Biochemist: The target is the bacterial ribonuclease VapC: MGILEAITGTRVYLDTNIFIYAVEGYAEFQALLNELFEAFDNGSLKAITSELTLAEVLVKPLIENNTEVCLIYENAIQNSQLLKVVPINRKILIESARLRTMINLRLPDAIHGATAILNGCETFLTNDKRLEALSGINVLILSNLLSS

The starting design is a 93-residue minibinder: MSIEELEREEARLRAIAMKLALEMQAVNDDILAVEAEEAEVAEAGGGGEELARALFEKRRALRKKYFALLEEHQPVQKRLEAVKRELRRRRAQ

Modelled complex:
Amino acid sequence: MGILEAITGTRVYLDTNIFIYAVEGYAEFQALLNELFEAFDNGSLKAITSELTLAEVLVKPLIENNTEVCLIYENAIQNSQLLKVVPINRKILIESARLRTMINLRLPDAIHGATAILNGCETFLTNDKRLEALSGINVLILSNLLSS
Amino acid sequence: MSIEELEREEARLRAIAMKLALEMQAVNDDILAVEAEEAEVAEAGGGGEELARALFEKRRALRKKYFALLEEHQPVQKRLEAVKRELRRRRAQ
């Protein structure tokens, strides 16, 4: 099954690992991500993520003093026609707390979930199976799309 | 490889990685400029359909160039990380 067939609606939330796979080059996901990003580029899908994603992707290259990778992430994770980057506000934090009363999520995962829900995302793309407990959104586990 | 050879390889790879990252930044700046032009054409209304199509195709061509640069950067970065890791290992001994 292709990734586009698995997506529900037109607003797709991308968690932190999706950006890592695309930027750092995970060969097993390359074909799926190429197909996905073409859909974003031609306007058939809209990508959404959180400013939290930037904070999470920068940790490793900052530890490694890898200025080149930091520059790439900072440019990739910014508002454009292709991608909406949502700031963390009080409404998102309150929803994050509510999610954590219902689902055993760490706070960062709950912020991603709340951001997706409050921004009308119909699909949540991740490799973290714990996020499958989110209700009202189609949670796609990227590695499951490789299984055959 | 000796420590000195690894240090020279690190420097070589870092220069290539930085050049590619700066080229990607320049392409991304061009994409954002085209997006701003697309917004202006959409705001102005009728009479801009041919220009809007040309801008859309230009943005898509630039994005393909961006992803091609990213694909070129990935193996350079993986090799750079491996060299840096080996240097840290040897310097800790």

How does it sit?

Structural biologist: Two helices lie against the target. On the first, binder Ala17, Met18, Ala21 and Met24 cover the patch around target Glu68 and Ile72. On the second, binder Arg59, Arg60 and Arg63 pair with target Asp41, while binder Leu70 and Gln74 meet the stretch around target Val23. Every structure and outcome here is a model's prediction, with no laboratory measurement behind it. Each trial mutates the best design so far, the template.

Biochemist: What does F56L/L70A/H73Q do?

Structural biologist: It is expected to hurt badly, and no reliable pose emerges. Binder Leu70 and His73 rest on target Val23 and Ile72 in the template, while binder Phe56 grazes target Asn42. Lost packing is a plausible cause.

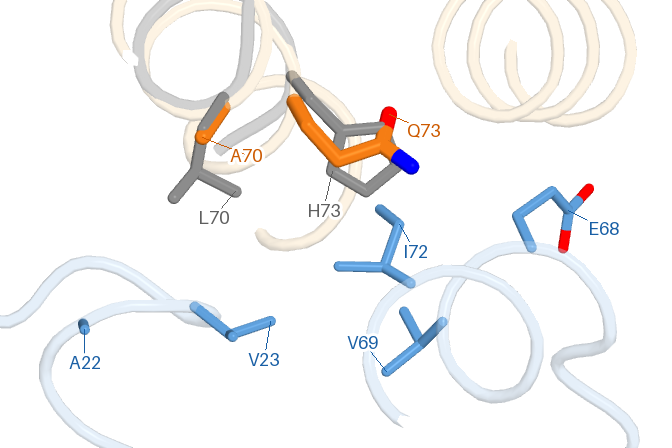
L70A and H73Q overlaid on the template's pose near target Val23 and Ile72, with old side chains gray, new ones orange and target residues blue. Dashes in these pictures mark polar contacts in a single prediction; only those that persist from model to model count as bonds in the text.

Biochemist: And E35K/E71I/Q74E?

Structural biologist: Far less likely to bind, by the model, which cannot place it confidently. In the template, binder Glu35 hydrogen-bonds to the backbone of target Gln81, and binder Gln74 to that of target Ala22 and Val23; binder Glu71 is peripheral. The altered charges may disturb both backbone contacts.

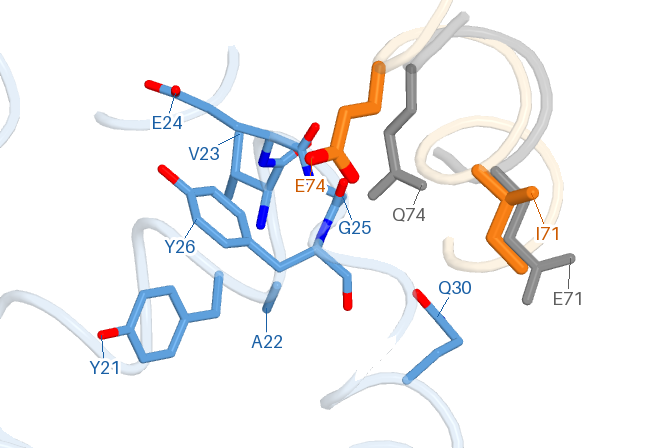
Q74E and E71I overlaid on the template's pose near target Ala22, Val23 and Gln30.

Biochemist: What about L32Q/F56M/Q74E?

Structural biologist: This too is expected to hurt greatly, leaving the pose uncertain. Binder Leu32 and Phe56 make only glancing contacts beforehand, so suspicion falls on Q74E: glutamate lacks glutamine's ability to donate hydrogen bonds to backbone carbonyls.

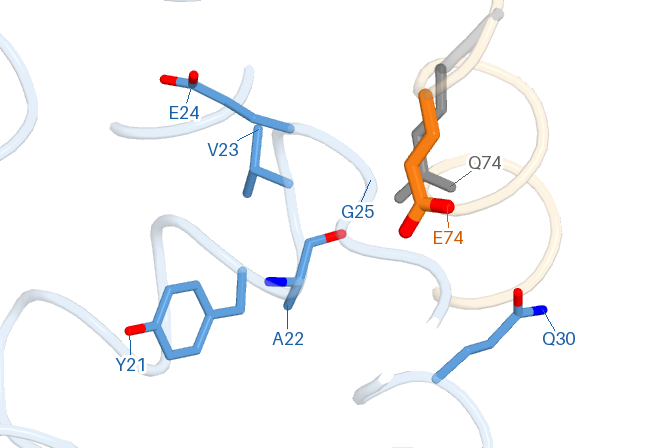
Q74E beside target Ala22, Val23, Glu24 and Gly25.

Biochemist: How does R14H fare?

Structural biologist: It is expected to help, and becomes the template. Binder Arg14's salt bridge with target Glu68 gives way to a light touch on target Thr67 and Glu68. Binder Asn28 gains a hydrogen bond to target Asn75's backbone, and binder Lys84 replaces binder Gln77 in bonding to target Asn66. The benefit may therefore be indirect.

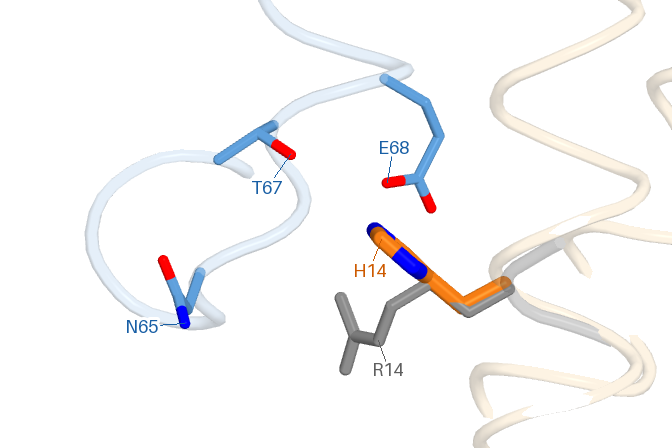
R14H beside target Thr67 and Glu68.

Biochemist: And Q25S/L32Y/R59N?

Structural biologist: By the model, binding is much less likely, with no dependable pose. Binder Gln25 and Leu32 ordinarily lean on target Asn75 and Ser80, and binder Arg59 pairs with target Asp41. Asparagine cannot keep that salt bridge, and tyrosine may crowd the target loop.

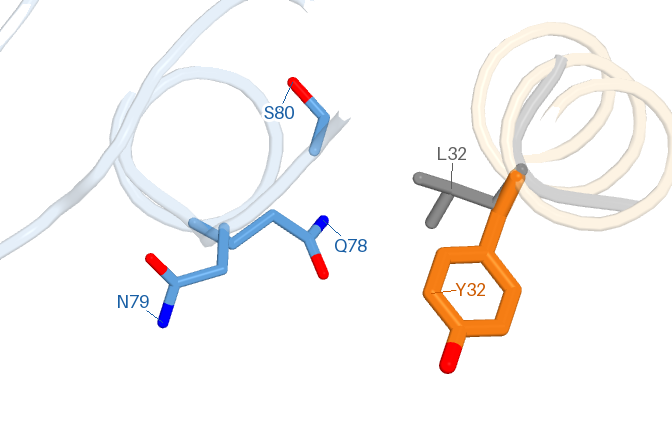
L32Y overlaid on the template's pose near target Gln78, Asn79 and Ser80.

Biochemist: What happens with D29N?

Structural biologist: It is expected to hurt severely, and the pose becomes uncertain. Binder Asp29 has no consistent target partner in this template, so the contacts don't explain it.

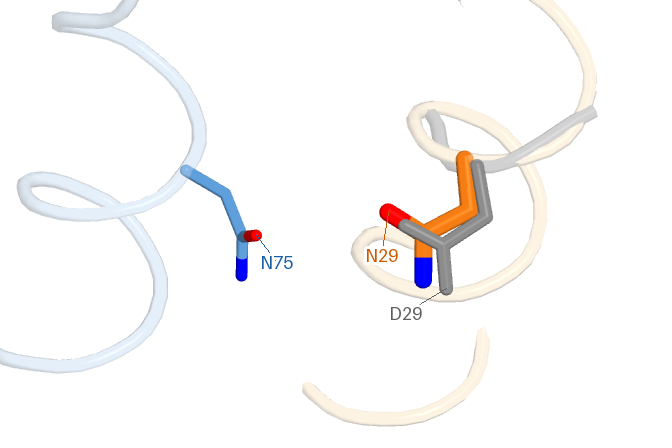
D29N overlaid on the template's pose near target Asn75.

Biochemist: And A17Y/F56Y/R60K?

Structural biologist: Much less likely to bind, by the model, and not reliably placed. Binder Ala17 sits against target Glu68, where tyrosine may not fit. However, binder Phe56's packing on target Asn42 and binder Arg60's salt bridges to target Glu38 and Asp41 are also at stake.

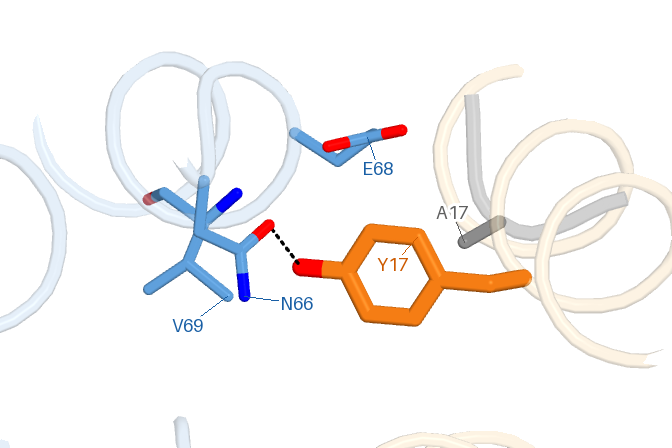
A17Y beside target Asn66, Glu68 and Val69.

Biochemist: What comes of L32K/E35A/Q74V?

Structural biologist: The set is expected to hurt a lot. Binder Lys32 adds a hydrogen bond to target Asn75's backbone, and binder Ala35 trades target Ser80 and Gln81 for Leu82. Binder Val74 loses glutamine's backbone bonds, touching only target Gly25, and binder Arg59 and Arg60 lose their salt bridges to target Asp41. Those losses probably outweigh the gains.

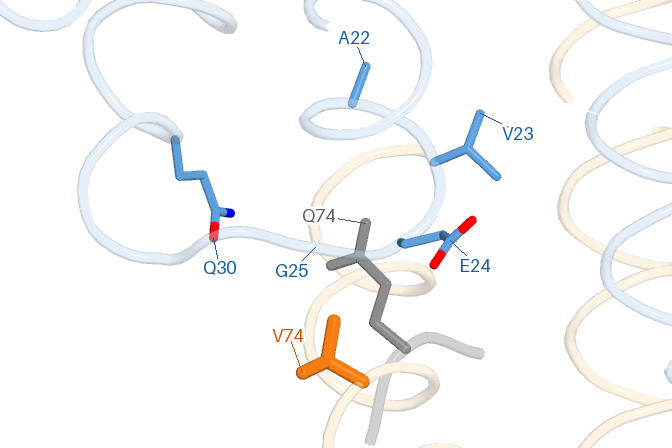
Q74V beside target Ala22, Val23 and Gly25.

Biochemist: And S2T/E35A/R60L?

Structural biologist: Far more likely to bind, by the model, so this is the new template. Binder Ala35 again meets target Leu82, and binder Leu60 rests on target Asp41 in place of arginine's salt bridges. Binder Asp29 gains a hydrogen bond to target Asn75, while binder Leu32 and Ala39 pick up target Gln78 and Gln81. Smaller, nonpolar side chains may let this end settle better. Binder position 2 makes no steady contact either way, but no mutation can take sole credit.

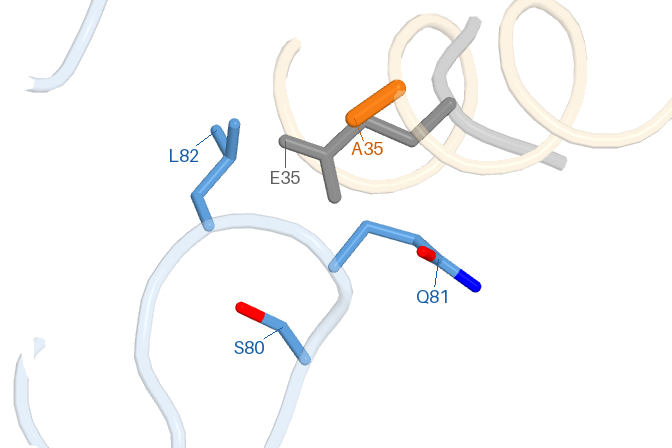
E35A beside target Ser80, Gln81 and Leu82.

Biochemist: What about A36D/H73S/K78R?

Structural biologist: It is expected to make little difference, so the template stays. Binder position 36 still only brushes target Gln81, binder Ser73 lets go of target Ile72, and binder Arg78 shifts a backbone hydrogen bond from target Gly25 to Glu24. The histidine's packing looks dispensable.

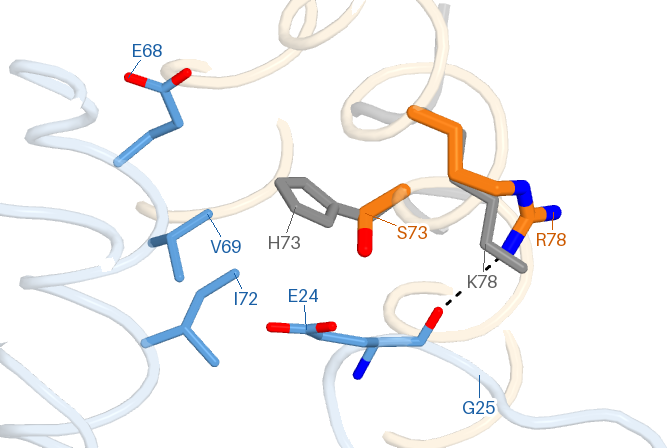
K78R and H73S near target Glu24, Gly25 and Ile72.

Biochemist: And M24Y/Q74E/Q77A?

Structural biologist: That is expected to hurt heavily, with no trustworthy pose. Tyrosine may be too bulky where binder Met24 meets target Ile72, alanine cannot keep binder Gln77's hydrogen bond to target Glu68, and binder Gln74 again loses its donor group.

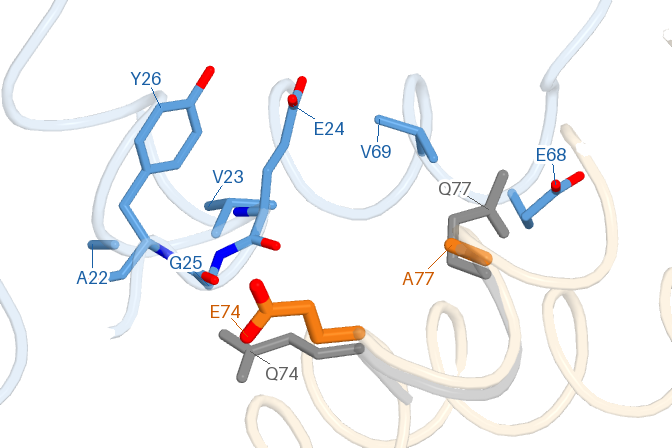
Q74E and Q77A overlaid on the template's pose near target Ala22, Val23 and Glu68.

Biochemist: How does L70D do?

Structural biologist: The model finds it far less likely to bind and settles on no pose. Binder Leu70 covers target Val23, and burying a charge against that nonpolar side chain is probably costly.

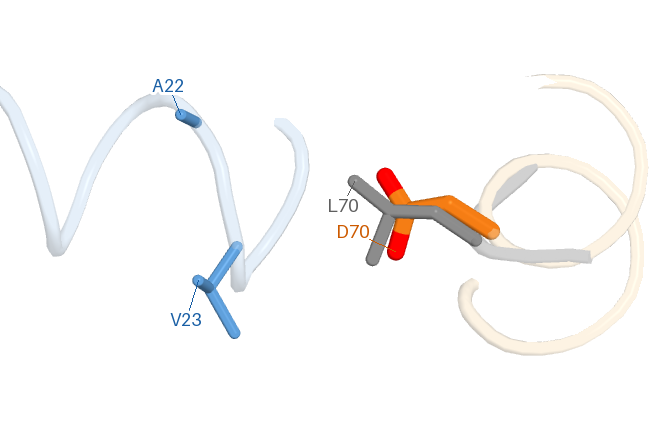
L70D overlaid on the template's pose near target Ala22 and Val23.

Biochemist: And A17G/R53A/H73S?

Structural biologist: About as likely to bind, by the model, and not carried forward. Binder Gly17 and Ser73 loosen contact with target Glu68 and Ile72, and binder position 53 stays off the interface. Binder Arg59 loses its salt bridge to target Asp41, but binder Glu81 gains one with target Lys60, perhaps compensating.

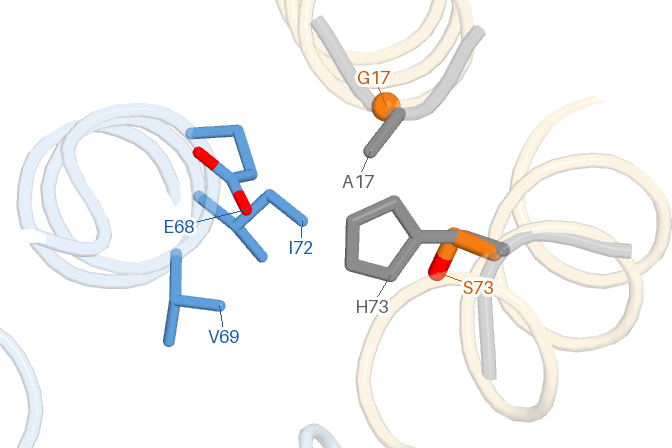
H73S and A17G near target Glu68, Val69 and Ile72.

Biochemist: What does A21D/R59N/L60N do?

Structural biologist: It is expected to hurt sharply, leaving no clear pose. Binder Ala21 nestles against target Glu68 and Ile72, where aspartate would probably be crowded and repelled. The asparagines may also weaken the hold on target Asp41.

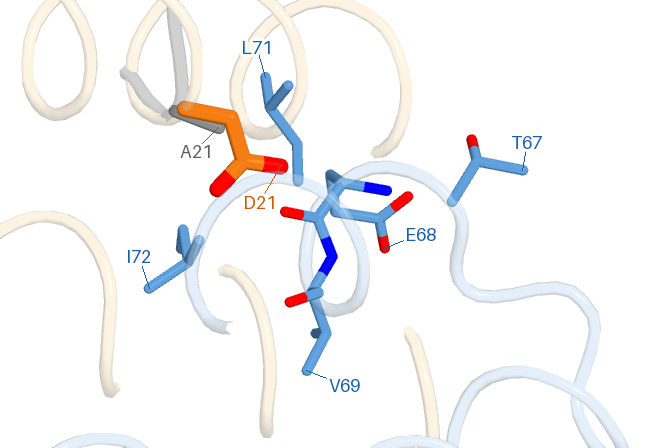
A21D overlaid on the template's pose near target Glu68 and Ile72.

Biochemist: And A21G?

Structural biologist: Far less likely to bind, by the model. Without its methyl group, binder position 21 leaves target Glu68 and only skims Ile72. Binder Met18, Leu22 and Leu32 also lose packing. Alanine seems to fill a snug space, and glycine may weaken the helix too.

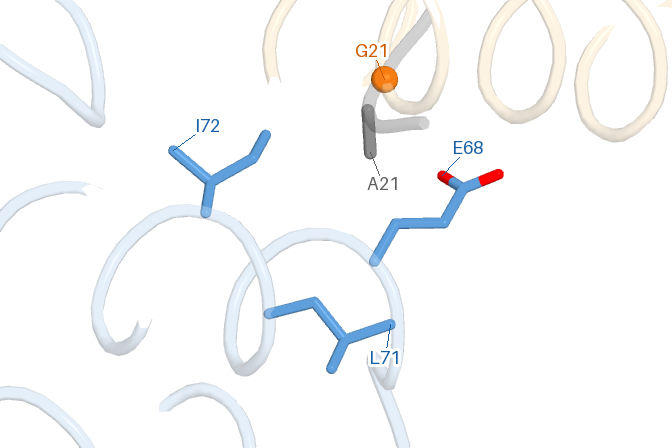
A21G beside target Glu68, Leu71 and Ile72.

Biochemist: What about N28R/L32K/E71Q?

Structural biologist: These are expected to hurt greatly, and placement is unreliable. Binder Asn28 hydrogen-bonds to both backbone and side chain of target Asn75, an arrangement long arginine probably cannot copy. Binder Leu32's packing on target Gln78 and Ser80 may suffer too; binder Glu71 has no steady partner.

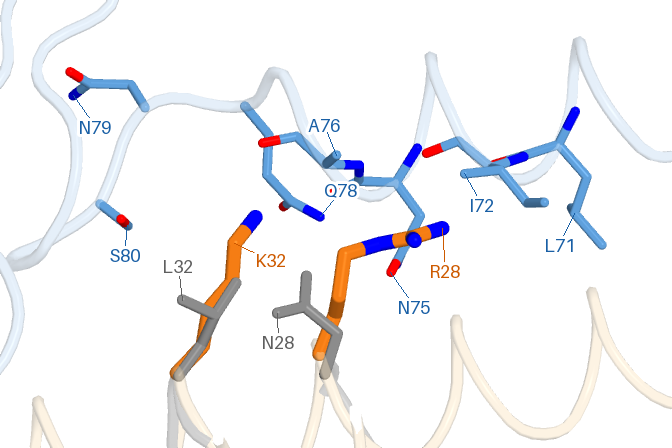
N28R and L32K overlaid on the template's pose near target Asn75, Gln78 and Ser80.

Biochemist: And M18N/A35V/K78E?

Structural biologist: Binding is much less likely, by the model. Binder Asn18 gives up methionine's packing on target Thr67 and Glu68, and binder Glu78 loses lysine's bond to target Gly25's backbone. Binder Val35 still touches target Leu82, but hydrogen bonds to target Asn75 are lost. Any of the three could contribute.

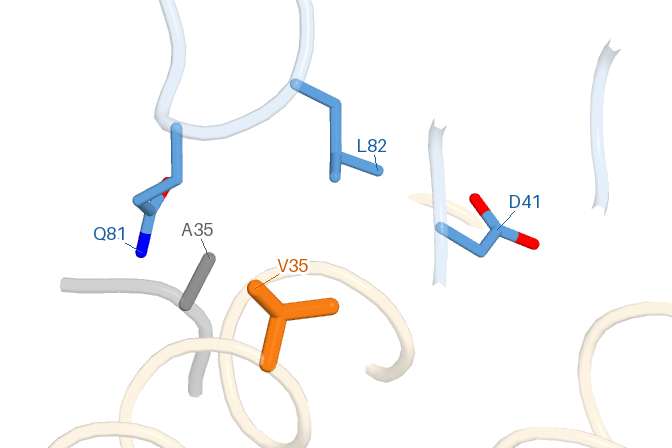
A35V beside target Asp41, Gln81 and Leu82.

Biochemist: How does N28D fare?

Structural biologist: It is expected to hurt badly, with no convincing pose. Aspartate keeps binder Asn28's shape but adds charge and cannot donate a side-chain hydrogen bond, suggesting that target Asn75 needs the amide.

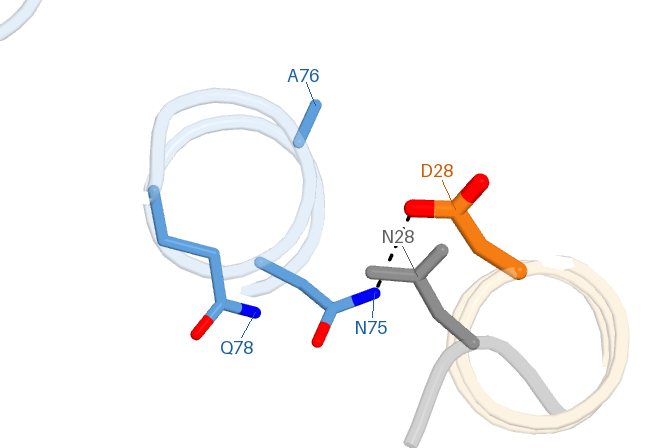
N28D beside target Asn75, Ala76 and Gln78.

Biochemist: Which design is best overall?

Structural biologist: The one carrying S2T/R14H/E35A/R60L, which has a confidently predicted interface and is far more likely to bind than the start, by the model: MTIEELEREEARLHAIAMKLALEMQAVNDDILAVAAEEAEVAEAGGGGEELARALFEKRLALRKKYFALLEEHQPVQKRLEAVKRELRRRRAQ

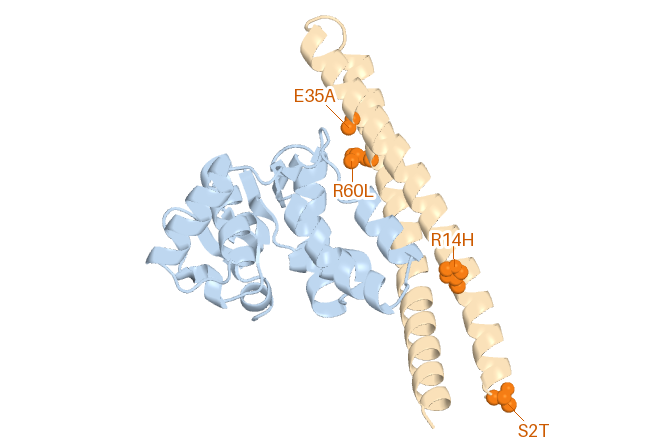
The final complex, with the target pale blue, the binder pale orange and side chains that differ from the start as orange spheres.

Biochemist: So what does this target want from a binder?

Structural biologist: From single mutations, the predictions favor binder Ala21 against target Glu68 and Ile72, binder Asn28's amide and Asp29's carboxylate near target Asn75, and nonpolar binder Leu70 on target Val23. They also prefer histidine to arginine at binder position 14, which ends up hydrogen-bonded to target Glu68.

Less certainly, because the mutations come in groups, they favor binder Gln74 bonding to the target backbone, binder Arg59 pairing with target Asp41, and nonpolar side chains at binder positions 18, 32, 35 and 60. Binder position 73 appears tolerant. They disfavor glycine at binder position 21, negative charge at 28 and 70, and probably negative charge at 21 and 74, where the target seems to reward close packing or neutral hydrogen-bond donors.